# Mutating a minibinder against 6-O-methylguanine DNA methyltransferase

The site on this Acidobacteriota 6-O-methylguanine DNA methyltransferase posed a mixed chemical problem: two tryptophans, a methionine and a leucine offered nonpolar surface, but they lay among acidic and basic side chains that a binder also had to accommodate.

Target sequence: MSAVTAFREAVCAQVARVPRGRVATYGQIAWMAGFPRRPRQVGMVLKGLPEGTDLPWHRIVNRQGHVPSRGRWWGAMLQIARLREEGIEVDDAGDLDLPRYAWDGGDPA

Starting 69-residue binder: SVLSPEFDRRIKGFTIHDLRLKIRAGEERLAKVRAIGRKSPADRRRERALEEMLVKTRAQLAKKERAAA

Here is the predicted structure of the unmutated complex.
Amino acid sequence: MSAVTAFREAVCAQVARVPRGRVATYGQIAWMAGFPRRPRQVGMVLKGLPEGTDLPWHRIVNRQGHVPSRGRWWGAMLQIARLREEGIEVDDAGDLDLPRYAWDGGDPA
Amino acid sequence: SVLSPEFDRRIKGFTIHDLRLKIRAGEERLAKVRAIGRKSPADRRRERALEEMLVKTRAQLAKKERAAA
């Protein structure tokens, strides 16, 4: 298995564990995947996922509790909507109270 | 068109659920922009983009709903 494939698979495995109603940061996912120095590359893996994926990519936010716009003001709109559907308070700017919703890394319920 | 060509490609991959979420979110934001009394040029661009996004997203939803029927 190539190093690139191993990284992608490890990231996806950790993202899949984030429970409904909780969020994790890119750095947390990188650390849990065994690649603590690669949080930006976690973002690239998530950006490359197919649009219809079952992976809960919407639960990954930056360390400030912010949903990135990805260079377009409507780019974050779906992510914000998915988070709100799960009962997470997030404003139109994409900001949420990270300490309130942070996943502790435990097994899903 | 005020939306990028990639928008059309990307929405083809959205699930019915995500399309409905995007429509609801777009409608809410459009209502807020339309309520602005004095729109800046950026507000007008956002309004047009939301309108175009909703037209295209609703069309895609209708297409997927027919295919699922």

All structures and outcomes here were computed predictions, untested by experiment. Each round mutated the current lead, initially the starting binder, and mutations were carried forward only when the variant improved on it. Residues belong to the binder unless marked as the target's.

## Round 1: K22H, R29A and K32L

In helix 2, K22 grazed target W74 and M77. R29 lay against target M77 and D92, hydrogen-bonding to the latter's backbone, and K32 formed a salt bridge with target D92. According to the model, these mutations likely diminished binding sharply. No reliable pose emerged, perhaps because two positive charges beside the target aspartate had gone.

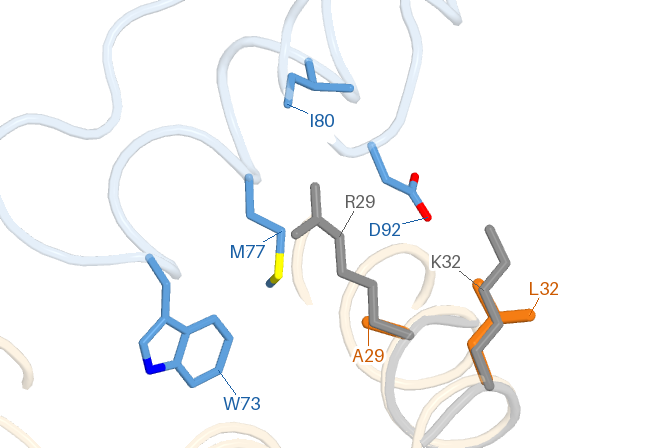
R29A and K32L on the earlier pose, with old side chains gray, new ones orange, and target W73, M77, I80 and D92 blue. Here and below, any dashes link polar atoms that lie close in one sampled model; some don't hold up in repeat predictions, and the text doesn't count them.

## Round 2: S4Y, E6I and A49I

Loop residue S4 brushed target R72 and W74, E6 in helix 1 brushed target R72, and A49 in helix 3 rested on target W73. Under these mutations, predicted affinity moved far downward. The binder shifted, none of the new residues held a steady contact, and M53 left target M77. The added bulk may not have fitted the original arrangement.

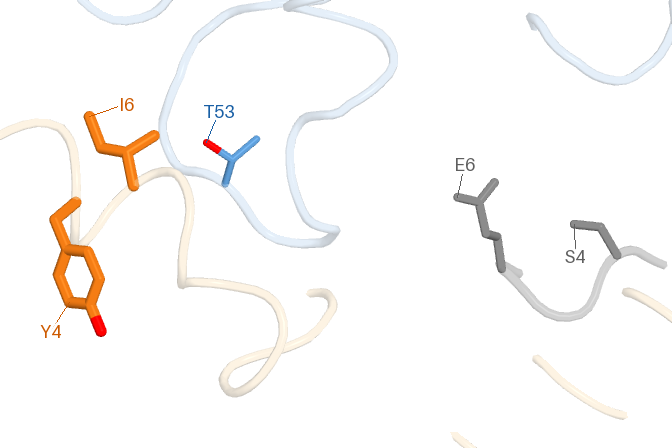
S4Y and E6I with target T53, the old binder overlaid on the new pose.

## Round 3: E6Q and R10K

In helix 1, E6 lightly touched target R72, while R10 lay against target E51 in a salt bridge. Introducing these mutations gave much looser modelled binding. Neither new residue kept a steady contact, and the pose changed, moving A49 from target W73 to target W74. Lysine preserved the positive charge, so arginine's shape or the charge on E6 may have mattered.

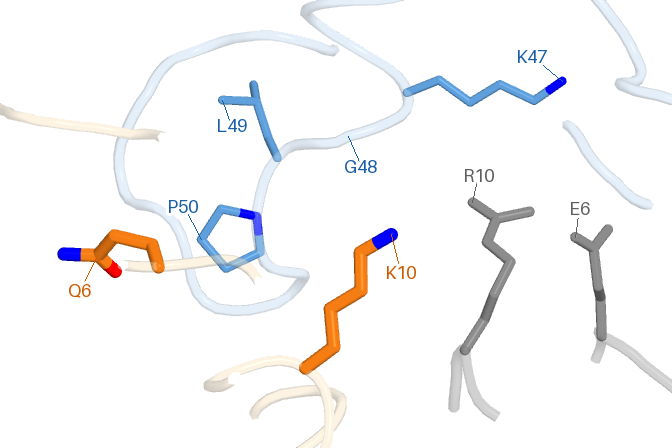
R10K and E6Q with target K47, G48, L49 and P50, the old binder overlaid on the new pose.

## Round 4: L21E and L50V

L21 in helix 2 sat against target A81 and R82, and L50 in helix 3 against target W73. For this variant, predicted affinity fell steeply relative to the current lead. The binder could not be placed with confidence. A carboxylate and a shorter valine plausibly covered these surfaces less well than two leucines.

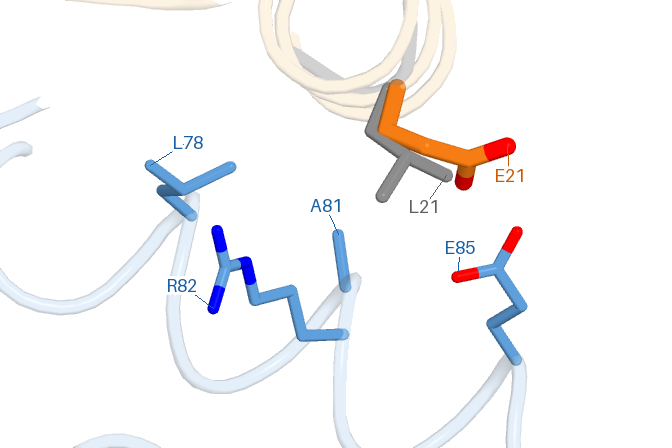
L21E on the earlier pose, with target L78, A81, R82 and E85.

## Round 5: D18Y and R46F

D18 in helix 2 touched target L78 and paired with target R82, while R46 in helix 3 lay on target W73. The model indicated that the two aromatic replacements likely weakened binding greatly. The pose was uncertain. Tyrosine could not supply the salt bridge, a possible cause that was inseparable from R46F.

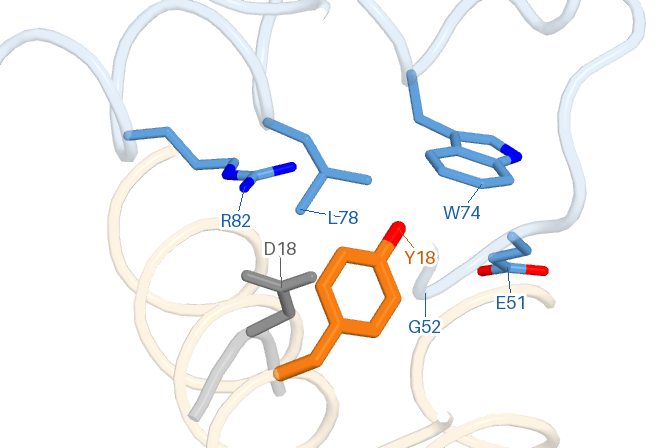
D18Y with target E51, G52, W74, L78 and R82.

## Round 6: F14M and L21I

Loop residue F14 contacted target E51 and L78, and L21 contacted target A81 and R82. Under this pair, computed affinity moved sharply downward. No dependable pose was found. Both replacements were nonpolar, suggesting that shape mattered at one or both positions.

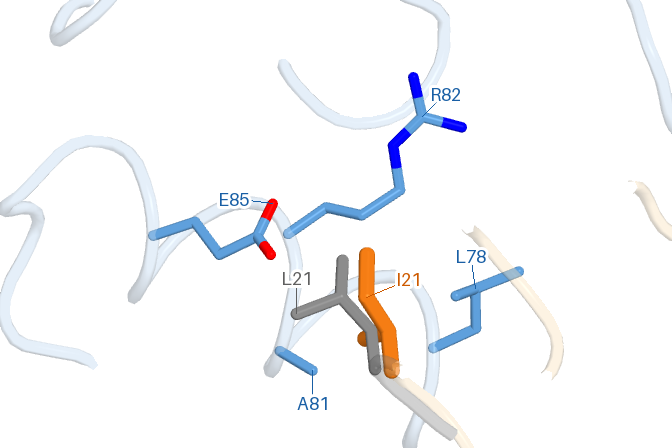
L21I with target L78, A81, R82 and E85.

## Round 7: S4N, R10L and F14W

S4 skimmed target R72 and W74, R10 paired with target E51, and F14 leaned on target E51 and L78. With these mutations introduced, predicted binding was far looser. The binder's placement was unresolved. Losing the salt bridge or crowding the loop with a larger ring could have contributed.

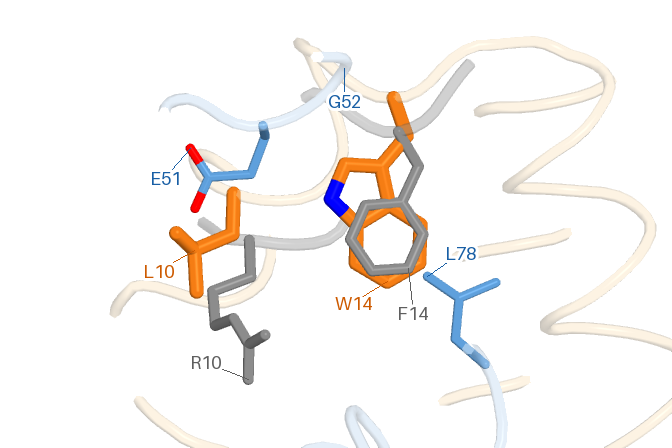
F14W and R10L with target E51, G52 and L78.

## Round 8: L21F and G26P

In helix 2, L21 met target A81 and R82, and G26 only just reached target M77. For this variant, modelled affinity fell far below that of the current lead. No trustworthy pose resulted. Proline may have distorted the helix, and phenylalanine may have been too bulky.

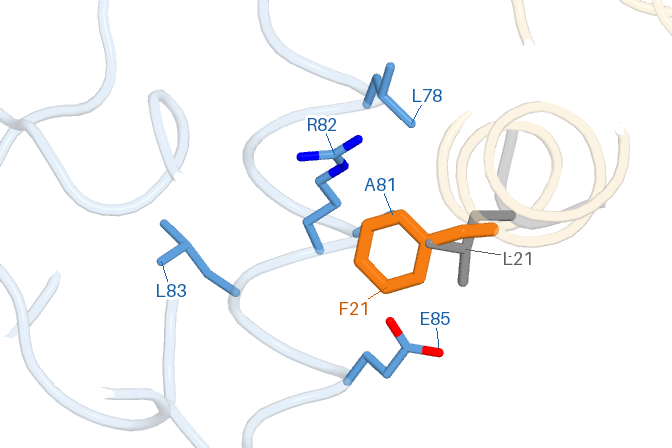
L21F on the earlier pose, with target L78, A81, R82, L83 and E85.

## Round 9: L3K, H17Y and R29M

Loop residue L3 rested on target W74, H17 in helix 2 hydrogen-bonded to target E85, and R29 engaged target M77 and D92. By the model's account, these mutations likely reduced binding severely. The new contacts were uncertain. Possible costs included a charge replacing a nonpolar contact and the disruption of hydrogen bonds.

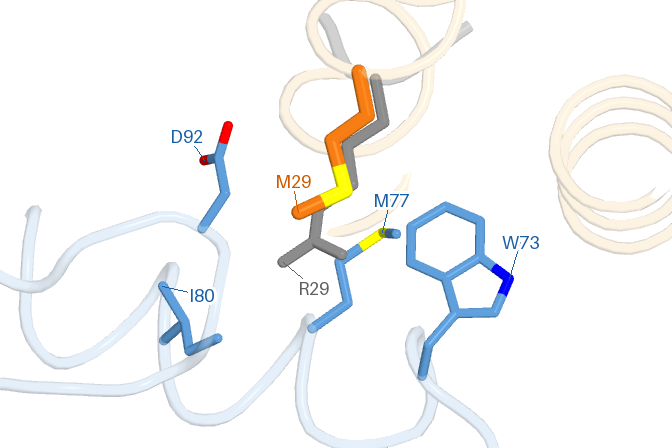
R29M with target W73, M77, I80 and D92.

## Round 10: R10H and D18E

R10 and D18 formed salt bridges with target E51 and R82, respectively. Under these mutations, expected affinity moved steeply downward. The model found no convincing pose. Histidine is shorter than arginine and mostly neutral, and glutamate is longer than aspartate, so either pairing could have suffered.

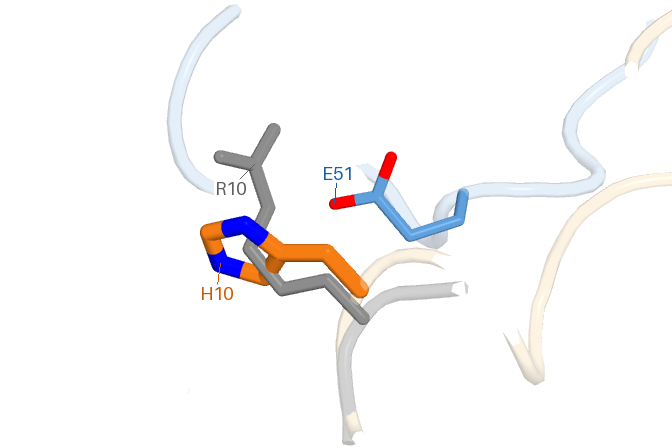
R10H on the earlier pose, with target E51.

## Round 11: G26P and L50K

G26 grazed target M77, and L50 lay against target W73. Introducing proline and lysine gave much looser predicted binding. The pose remained in doubt. Helix distortion would fit both this round and round 8, although losing the nonpolar leucine could also have hurt.

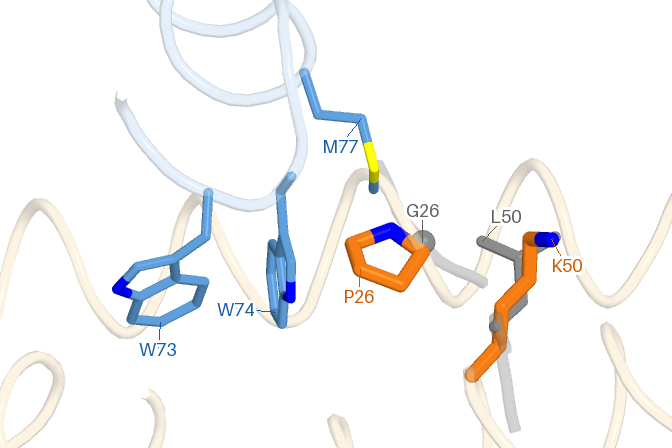
G26P and L50K with target W73, W74 and M77.

## Round 12: G13D, R29I and R46E

G13 in helix 1 shared a backbone hydrogen bond with target G52, R29 engaged target M77 and D92, and R46 lay on target W73. For this variant, computed affinity fell greatly against the current lead. D13 touched target E51, I29 retained only target M77, and E46 stayed on target W73, which A49 lost. The missing hydrogen bonds and a new negative charge beside target E51 were plausible causes.

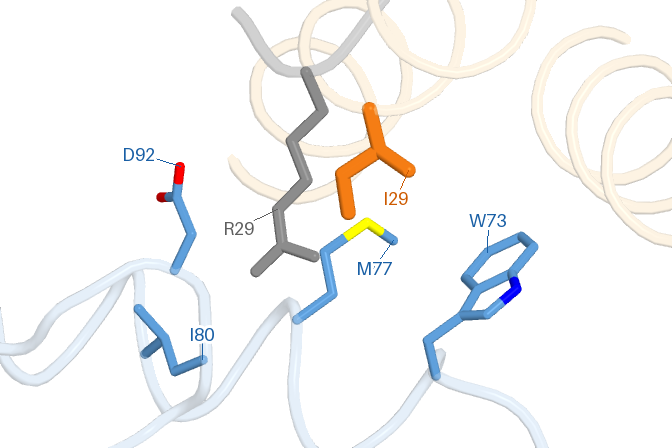
R29I with target W73, M77, I80 and D92.

## Round 13: L3M, P41A and R46M

L3 contacted target W74 and R46 contacted target W73, while P41 in helix 3 had no steady target contact. According to the model, these mutations likely enhanced binding, and all three were carried into a new lead.

M3 reached both target tryptophans, M46 remained on target W73, and A41 made no lasting contact. In helix 1, E6 settled against target R72 and W74, and F7 against target W74, although R29 left target M77. Flexible methionines may have fitted the indole rings better, but no mutation was tested alone.

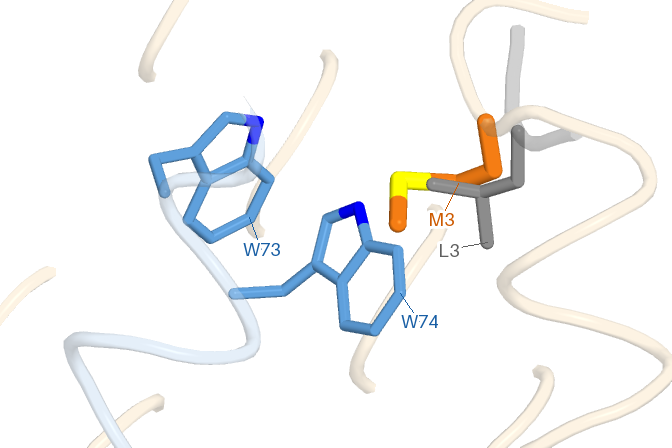
L3M with target W73 and W74.

## Round 14: F14M and Q60E

In the current lead, F14 rested on target E51, and Q60 in helix 3 had no steady target contact. Under this pair, predicted affinity moved downward, and the lead was retained. M14 touched target L78 instead, while E60 remained unengaged. Together with round 6, this hinted that the loop position suited a phenyl ring, though an effect of the added charge could not be excluded.

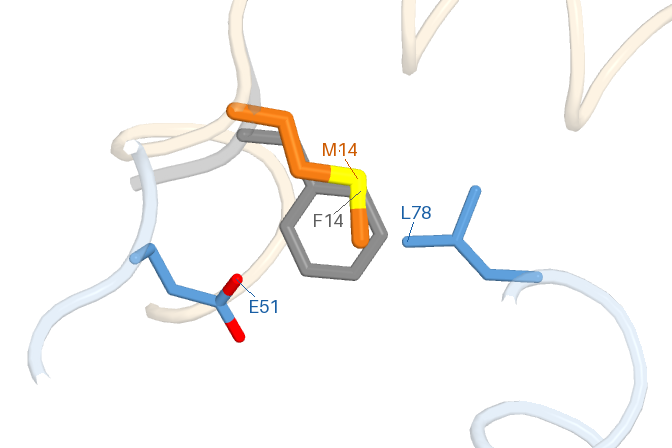
F14M with target E51 and L78.

## Round 15: S4N and M53E

S4 brushed target W74, and M53 in helix 3 lay across target W73 and M77. Introducing these mutations produced far looser modelled binding. N4 had no steady contact, and E53 met target W73 and W74 in a shifted pose. G13 regained its backbone bond to target G52, but M3 left target W73, and E6 lost its packing and salt bridge with target R72. A carboxylate probably suited this nonpolar patch poorly.

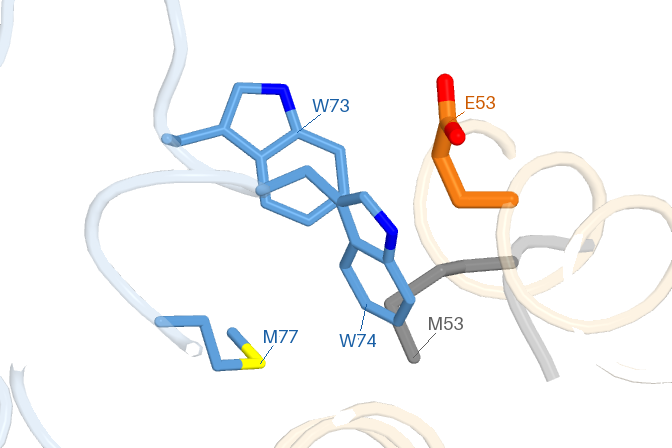
M53E with target W73, W74 and M77.

## Round 16: K22L and E52N

K22 hydrogen-bonded to the backbone of target W74, while E52 in helix 3 had no steady target contact. For this variant, predicted affinity rose greatly relative to the current lead, and both mutations were kept. L22 nestled against target L78, and N52 remained unengaged. Pairing two leucines may have avoided the cost of partly burying a charge, although E52N could have contributed indirectly.

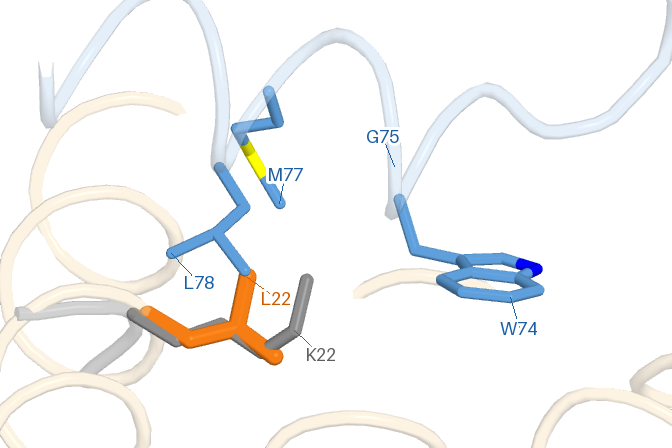
K22L with target W74, G75, M77 and L78.

## The design with L3M, K22L, P41A, R46M and E52N

The best design combined the mutations of rounds 13 and 16. It had a confidently modelled interface and was predicted to bind far better than the starting binder.

Final sequence: SVMSPEFDRRIKGFTIHDLRLLIRAGEERLAKVRAIGRKSAADRRMERALENMLVKTRAQLAKKERAAA

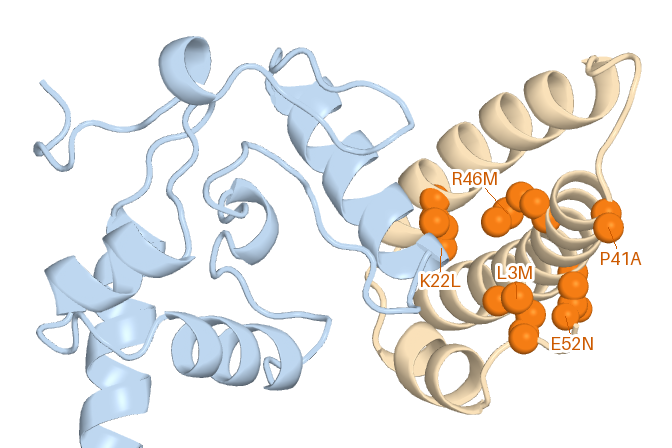
The whole final complex, with the target pale blue, the binder pale orange, and side chains that differ from the start as orange spheres.

The predictions favored nonpolar side chains over the target's hydrophobic patch. M3, M46, A49, L50 and M53 surrounded target W73, while F7 and F14 met target W74. A25, L50 and M53 covered target M77, F14 and L22 covered target L78, and L21 lay against the nearby target R82.

Around this patch, the favored design kept complementary polar residues. E6 paired with target R72, R10 with target E51, D18 with target R82, and both R29 and K32 with target D92, while H17 hydrogen-bonded to target E85. R10 also sat near the like-charged target R72, an arrangement that was apparently tolerated.

Because mutations always came in groups, preferences at single positions remained inferences. The predictions argued against charges at binder positions 3, 21, 50 and 53, proline at 26, extra bulk at 49, and even similar-looking substitutes for R10, F14, D18 and L21. They favored methionines beside the target tryptophans and leucine beside target L78, with the surrounding salt bridges preserved.